# Designing a nanobody against a PemK/MazF family toxin

The target is a type II toxin-antitoxin system PemK/MazF family toxin from Cyanophyceae, or possibly one domain of it.

Target sequence: MYQFTILLFCQCVTPTNNNASTTVTILPITSNTSRIYPFEVLLNPEDSGLSKPSKVQAQQIRTISKQRILGDVVGYLSQELIDLVNDAMKLHLGLQ

Starting nanobody, numbered sequentially along the chain: EVQLVESGGGLVQAGGSLRLSCVASGISFSLRAMAWYRQPPGNERDWVATIQGKATAYADSVKGRFTVSRDNAKNTLYLQMNSLEPEDTATYYCWDYTRMIWGQGTLVTVSS

The two are predicted to dock like this:
């Protein structure tokens, strides 16, 4: 089960990459759900541990310094949601 | 091969209603995460509604008028469209988040 931080960051990458360096690859989370693209995944508060409906922006994948991670884990995504997020990343990157 | 087939489109007067269907063919499975998009003539495909588990979300332009729902036993996604306006004229597509496939589209034309 993967951990993530609130609002702007989602930790959805393999533990091997994240453990091997001073950086981590993340997908941001935003509470702006006025539009949901095919490469974005809706999160309900029950699913995310966040207070508002939100979405994962797989198109905004990025690598950041681990020092930029602030605060504690606020929730864990189910395997079903992790699978949806993985599919969104594949769509964005043009992978099969 | 898995396909999504939309149906239920047509010509309707403003103020009218239509119900669109999107049927999944192929290996039977749950339609857990699905969406409707629409493409007005000459424009890009735009988001309409998403259903994911029990949760639904709608674009502001359709809230209160459109309802997304599904019947997992029939592998069918629905879009109930009420109080239709000429601006709703578009080809409507269903999207399967799990299989990353689009349907072929069904045309809705709303006349004034």
């Amino acid at each position: 089960m993967y951990q993530f931080t609130i609002l702007l960051f989602c930790q959805c990458v393999t533990p091997t990459n994240n453990n091997a360096s001073t950086t981590v690859t993340i997908l941001p989370i935003t509470s702006n759900t006025s539009r949901i693209y095919p490469f974005e995944v809706l999160l309900n508060p029950e699913d995310s541990g966040l207070s508002k409906p939100s979405k994962v922006q797989a198109q905004q994948i990025r690598t950041i310094s681990k020092q930029r991670i602030l605060g504690d884990v606020v929730g864990y995504l189910s395997q079903e949601l992790i699978d949806l997020v993985n599919d969104a990343m594949k769509l964005h990157l043009g992978l099969q | 091969e898995v396909q999504l087939v939309e149906s239920g489109g047509g010509l309707v007067q403003a103020g009218g209603s239509l119900r669109l269907s999107c049927v999944a063919s192929g290996i039977s499975f749950s339609l857990r995460a699905m969406a409707w998009y629409r493409q007005p003539p000459g424009n890009e495909r735009d988001w309409v509604a998403t259903i994911q588990g029990k949760a639904t979300a709608y674009a502001d332009s359709v809230k209160g008028r459109f309802t997304v729902s599904r019947d997992n036993a029939k592998n069918t996604l629905y879009l109930q469209m009420n109080s239709l306006e000429p601006e709703d004229t578009a080809t409507y597509y269903c999207w399967d988040y799990t299989r990353m496939i689009w349907g072929q589209g069904t045309l809705v034309t709303v006349s004034s």

Every structure and outcome here comes from computational prediction of the interface, and none has been measured.

## CDR3 and its partners in CDR1 and CDR2

The first trial changes the nanobody's Thr98 to Arg and Arg99 to Glu, both in CDR3. The interface is predicted to become far weaker. In the parent, meaning the best design so far, Thr98 only grazes the target's helical Leu84 and Asp87, and Arg99 has no stable partner. The variant cannot be placed reliably on the target, so the contacts do not explain the loss. The parent stays.

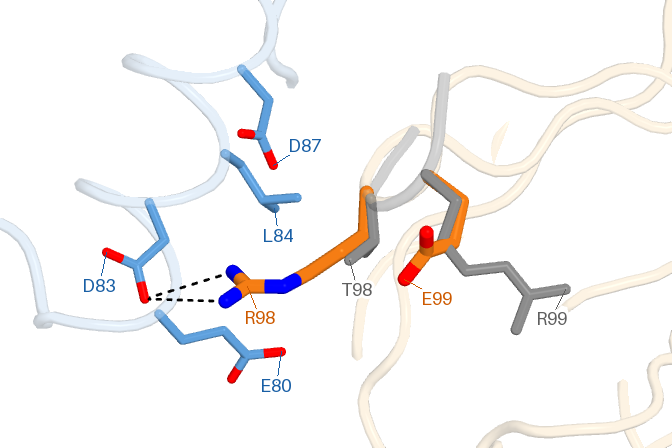
Thr98 to Arg and Arg99 to Glu, with old side chains gray, new ones orange, and target Glu80, Asp83, Leu84 and Asp87 blue. Here and below, any dashes link polar atoms that lie close in one sampled model; a bond that most other predictions lack is treated as absent in the text.

Grafting Ala57 to Glu and Tyr97 to Gln onto the parent improves its predicted grip. Position 57, in CDR2, rests against target Leu42 either way. In CDR3, Tyr97 lies against target Pro38, whereas Gln97 hydrogen-bonds to the backbone of target Glu40. An amide plausibly suits that strand backbone, though either change could be responsible. This variant becomes the parent.

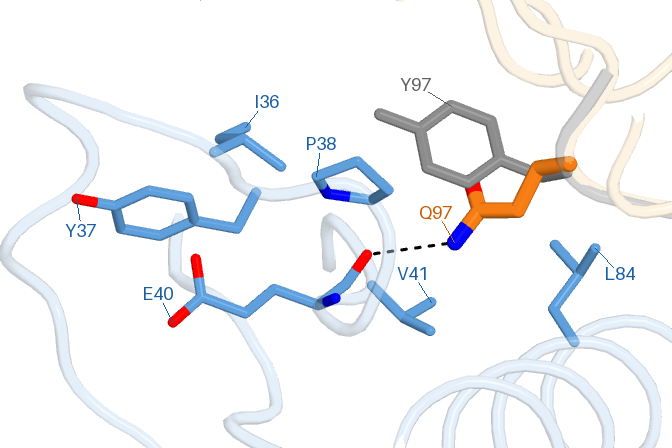
Tyr97 to Gln beside target Pro38, Glu40 and Val41.

Changing the nanobody's Arg32 to Lys and Gln97 to Val is expected to impair binding severely. The parent's Arg32, in CDR1, lies against target Glu80 and forms a salt bridge with it. Lysine keeps the charge with less reach, and valine's side chain cannot hydrogen-bond to target Glu40. Either could matter, but no dependable complex emerges, and both changes are dropped.

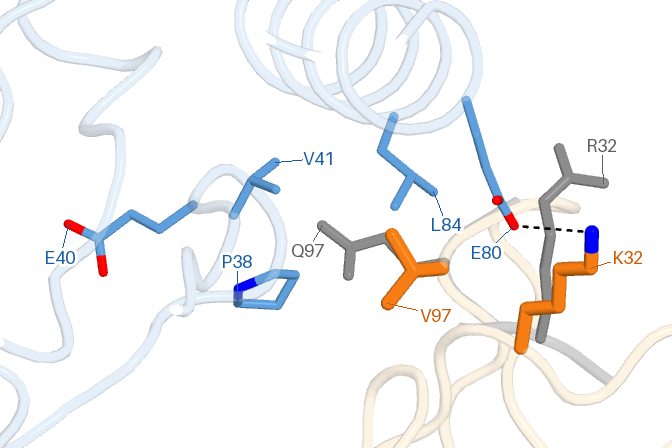
Arg32 to Lys and Gln97 to Val near target Pro38, Glu40, Glu80 and Leu84.

With the nanobody's Arg32 changed to Asn and Ala33 to Gly, the modelled interface becomes far weaker. Asparagine has no charge to offer target Glu80, and glycine lacks the methyl group that Ala33 sets against target Leu84. These are likely costs, although the variant's position is uncertain. The parent is kept.

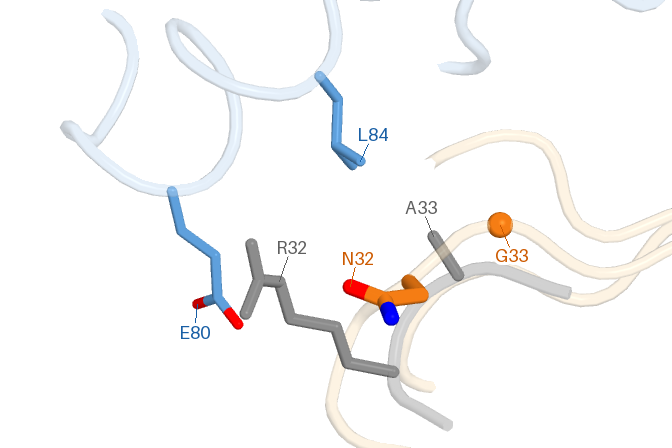
Arg32 to Asn and Ala33 to Gly opposite target Glu80 and Leu84.

## Around the target's Leu42 and Pro38

Adding Ala55 to Asp and Glu57 to Phe to the parent's CDR2 greatly loosens its predicted grip. Ala55 sits against target Asn44, and Glu57 against target Leu42. A new charge or a bulky ring may fit poorly here, but there is no trustworthy model of the variant to show it. Neither change is retained.

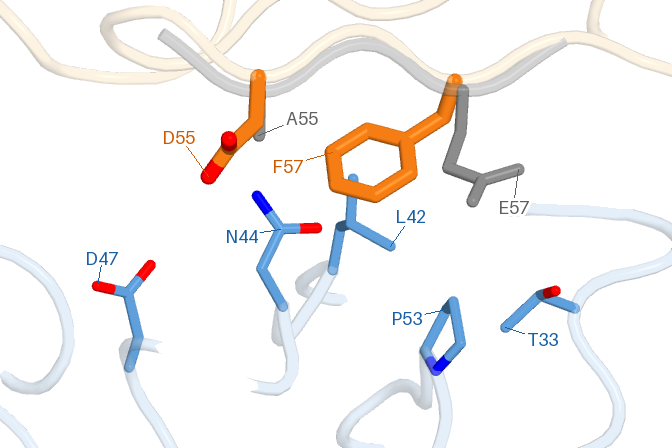
Ala55 to Asp and Glu57 to Phe, laid onto the parent's pose, near target Thr33, Leu42, Asn44 and Asp47.

In CDR3, changing Trp95 to Met and Gln97 to Tyr is predicted to do great harm to binding. The parent's Trp95 spans target Pro38 and Leu91, while the variant finds no convincing placement. Since the starting design accommodates Tyr97, suspicion falls on trading a flat ring for flexible methionine, though Gln97's hydrogen-bonding amide goes too. The parent stands.

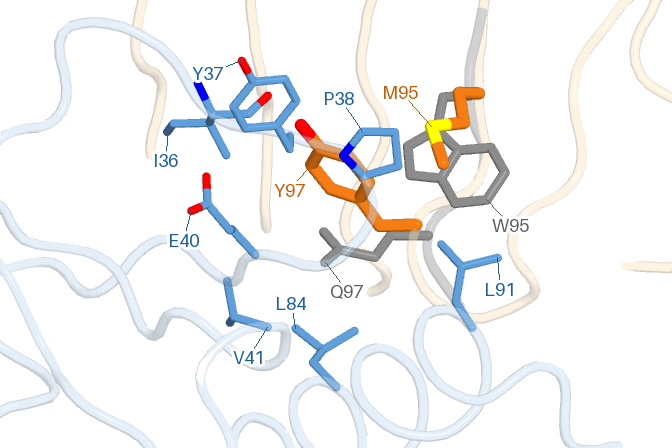
Trp95 to Met and Gln97 to Tyr, laid onto the parent's pose, near target Pro38, Glu40 and Leu91.

## Around the target's Glu80 and Leu84

When the nanobody's Arg32 changes to Val and Ala55 to Ser, the interface is expected to become much weaker. Valine cannot form the salt bridge to target Glu80, and serine adds a hydroxyl where alanine meets target Asn44. The missing charge seems the likelier cause, but the binding arrangement is unresolved. The variant is set aside.

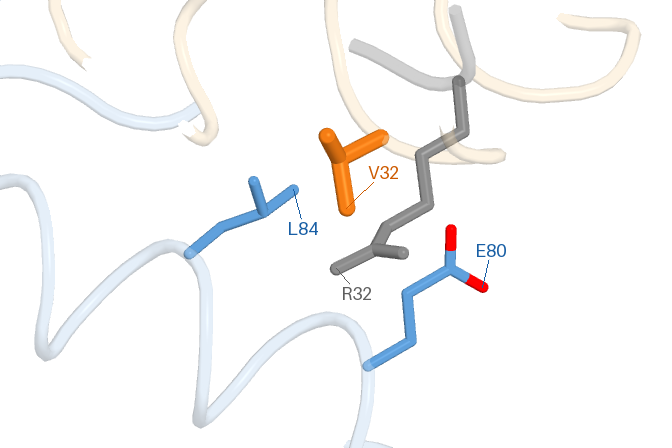
Arg32 to Val, laid onto the parent's pose, beside target Glu80 and Leu84.

Putting Arg32 to Leu and Ala33 to Leu into the parent sharply loosens its computed grip. Target Glu80 again loses its charged partner, and leucine may crowd the space where Ala33 meets target Leu84. The predictions cannot settle on a complex, and the parent is unchanged.

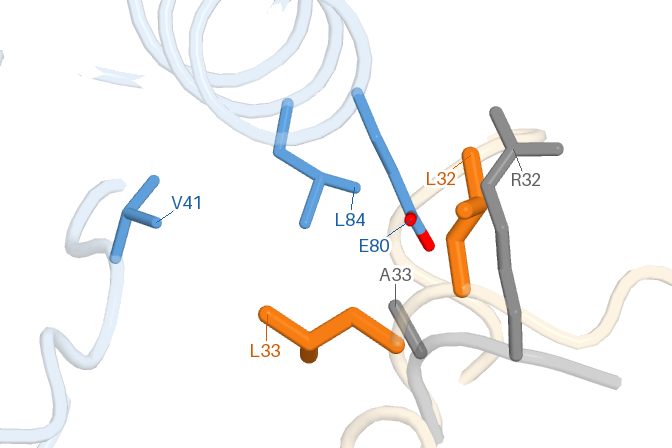
Arg32 to Leu and Ala33 to Leu, laid onto the parent's pose, near target Val41, Glu80 and Leu84.

Changing the nanobody's Ala33 to Ser and Trp95 to Tyr is expected to weaken binding by a wide margin. Each brings a hydroxyl to a nonpolar contact, with target Leu84 for position 33 and target Pro38 and Leu91 for position 95. Burying an unpaired hydroxyl is costly, though without a reliable structure that explanation is tentative. The pair is discarded.

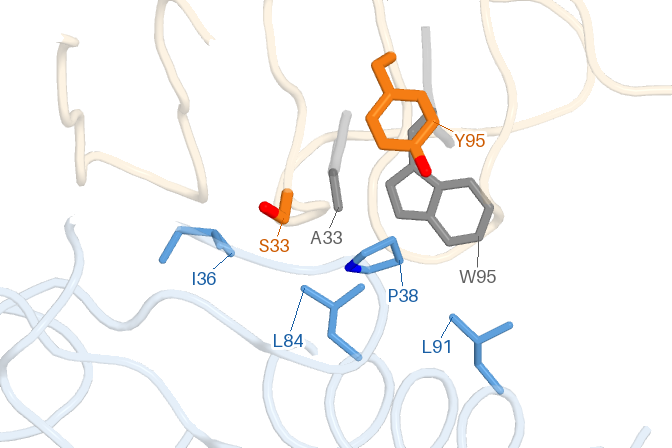
Ala33 to Ser and Trp95 to Tyr among target Ile36, Pro38, Leu84 and Leu91.

Under Gly53 to Leu and Glu57 to Ala, both in CDR2, the predicted interface becomes stronger. Gly53 makes no lasting contact, but Leu53 nestles against target Leu81 and Leu84. Ala57 meets target Leu42 as the glutamate does. The new hydrophobic packing may outweigh two losses: Gln97's bond to target Glu40 and Met100's contact with target Asp87. Both changes carry forward.

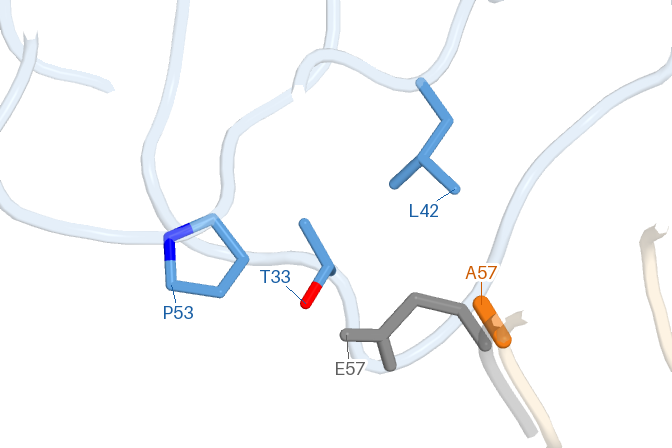
Glu57 to Ala beside target Thr33, Leu42 and Pro53.

## The target's helical surface from Leu81 to Leu91

Grafting Leu31 to Gly and Met100 to Asn onto this parent loosens its predicted grip. Position 31 has no regular contact before or after. Asn100 still meets target Leu91, but a polar amide presumably suits leucine less than methionine does. Elsewhere, the nanobody's Ala33 leaves target Leu84 and its Trp102 leaves target Pro38. New contacts, including bonds from its Arg32 and Thr98 to target Asp87, apparently do not compensate. The parent stays.

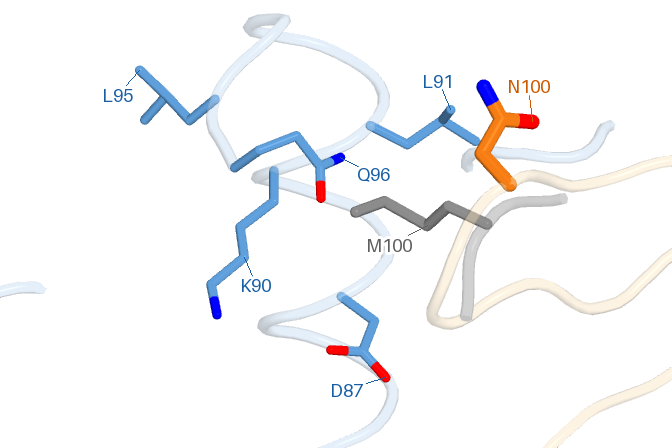
Met100 to Asn near target Asp87, Lys90 and Leu91.

Pairing Arg99 to Asp with Met100 to Asn in CDR3 is expected to impair binding. Position 99 remains unengaged, and Asn100 again lies against target Leu91. The nanobody's Arg32 and Gln52 gain contacts, but its Ala33 parts from target Leu84 and its Tyr37 from target Ile36 and Pro38. Asn100 is the common suspect in these two trials, though never tested alone. Neither change is kept.

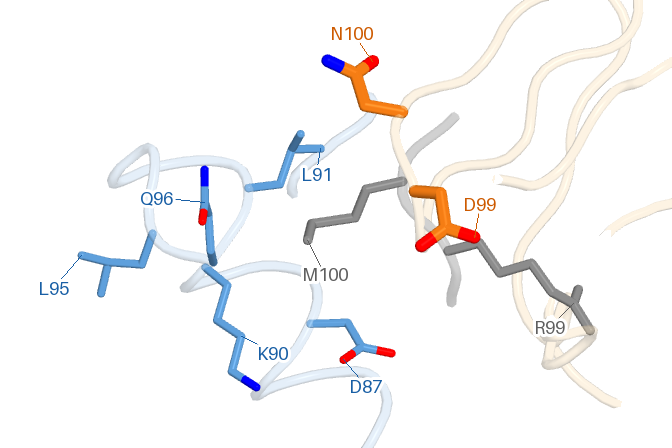
Arg99 to Asp and Met100 to Asn near target Asp87, Lys90 and Leu91.

With Leu53 to Gln and Thr56 to Ala in CDR2, the modelled interface becomes weaker. Gln53 gives up target Leu81 and Leu84 and merely brushes target Glu80, while Ala56 loses a faint touch on target Leu42. The nanobody's Gln97 and Met100 regain target Glu40 and Asp87 respectively, which suggests that those contacts are worth less than Leu53's packing. The parent is retained.

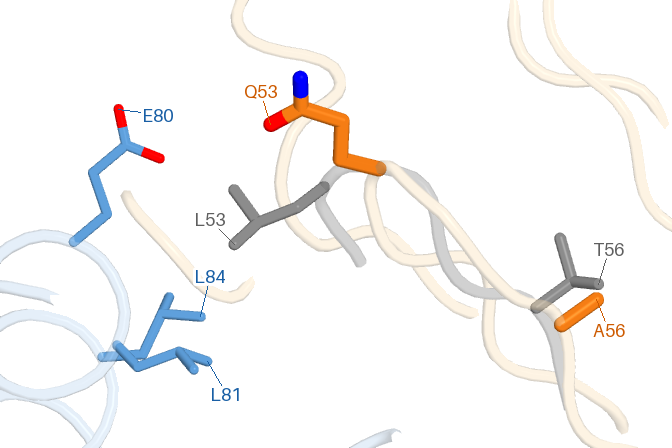
Leu53 to Gln and Thr56 to Ala with target Glu80, Leu81 and Leu84.

## Between the target's loop, strand and helix

Changing the nanobody's Ala33 to Ser and Trp95 to Phe is predicted to improve binding. Phe95 keeps target Pro38 but lets go of target Leu91, and Ser33 only skims target Leu84. The nanobody's Arg32 now lies against that leucine and forms a salt bridge with target Asp87, while its Thr50 meets target Ile36. In the framework, Tyr37 loses target Ile36 and Pro38, and Asp46 loses its salt bridge to target Arg35.

The smaller ring may let the nanobody settle differently. The earlier pairing of Ser33 with Tyr95 hints that the ring's hydroxyl is unwelcome, although that trial has a different parent. Both changes carry forward.

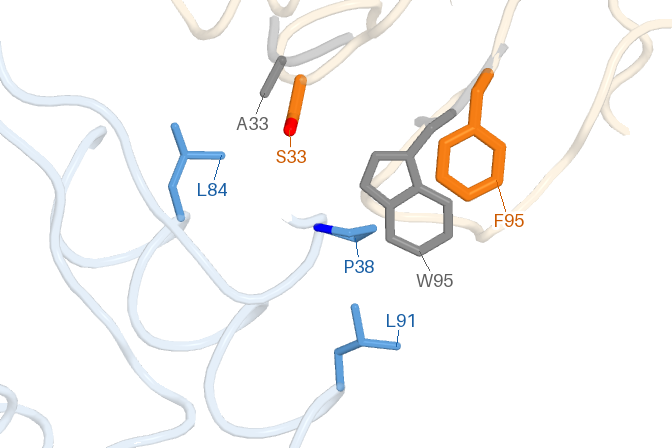
Ala33 to Ser and Trp95 to Phe among target Pro38, Leu84 and Leu91.

Under Gln52 to Asp and Thr56 to Trp in CDR2, the interface is predicted to become far weaker. Gln52 hydrogen-bonds to the backbone of target Glu40 and Leu42. Asp52 holds only the latter, perhaps because its side chain is shorter and cannot donate a hydrogen bond. Trp56, like threonine, hardly reaches target Leu42, and the nanobody's Arg32 loses its bridge to target Asp87. The parent stays.

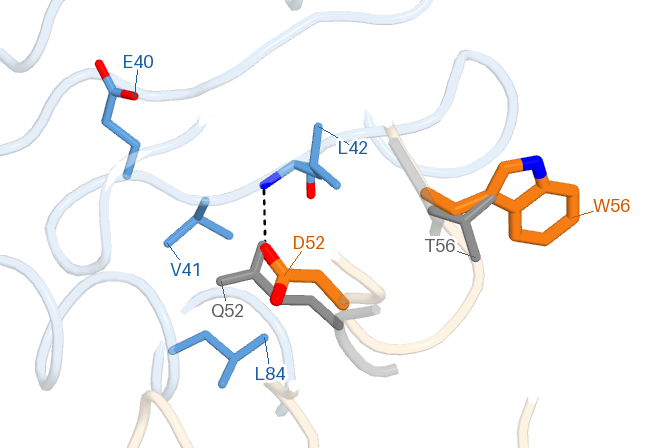
Gln52 to Asp and Thr56 to Trp beside target Glu40, Val41 and Leu42.

Adding Phe95 to Trp and Thr98 to Arg to the parent loosens its predicted grip. Trp95 regains target Leu91, and Arg98 replaces a glancing contact with packing against target Leu84 and a salt bridge to target Asp87. However, the nanobody's Arg32 gives up those same partners and returns to target Glu80, so the arginines may be competing. Its Ser33 and Tyr37 recover contacts, but its Thr50 loses target Ile36. Both changes are dropped.

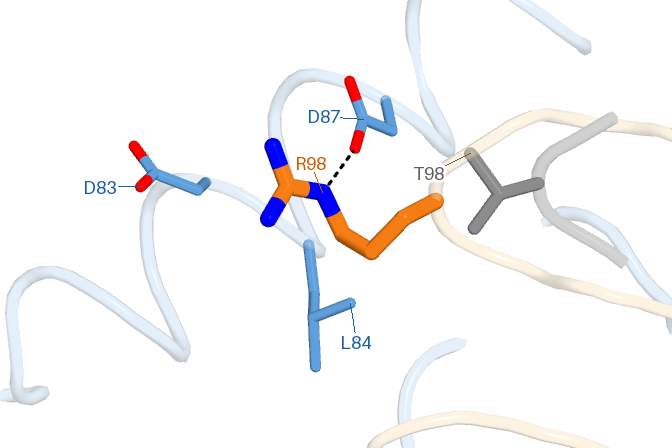
Thr98 to Arg beside target Asp83, Leu84 and Asp87.

## The whole interface

The best design carries Ala33 to Ser, Gly53 to Leu, Trp95 to Phe and Tyr97 to Gln. Its interface is confidently modelled, and it is predicted to bind far better than the starting nanobody.

Final sequence: EVQLVESGGGLVQAGGSLRLSCVASGISFSLRSMAWYRQPPGNERDWVATIQLKATAYADSVKGRFTVSRDNAKNTLYLQMNSLEPEDTATYYCFDQTRMIWGQGTLVTVSS

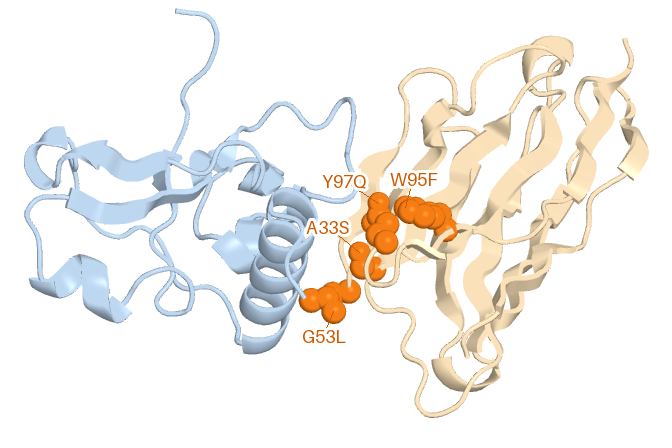
The final complex, with the target pale blue, the nanobody pale orange and side chains that differ from the start as orange spheres.

Along the target's helix, the predictions favor nonpolar packing alongside a salt bridge. The nanobody sets Leu53 against target Leu81 and Leu84, Met100 against target Leu91, and Arg32 against target Leu84 and Asp87, with a small residue at position 33. On the target's strand, they favor an amide at nanobody position 52 for the backbone of Glu40 and Leu42, with the nanobody's compact Thr50, Ala55 and Ala57 around that leucine. At the target's loop, they favor nanobody Phe95 and Gln97 against Pro38, while the unchanged framework Trp47 covers target Ser34 to Ile36.

The predictions argue against replacing the nanobody's Arg32 or adding a rival arginine at 98. They also disfavor polar residues at its positions 53 and 100, aspartate at 52 or 55, bulky hydrophobic residues at 33 or 57, and methionine or tyrosine at 95. Because every trial changes two residues, each of these preferences remains an inference.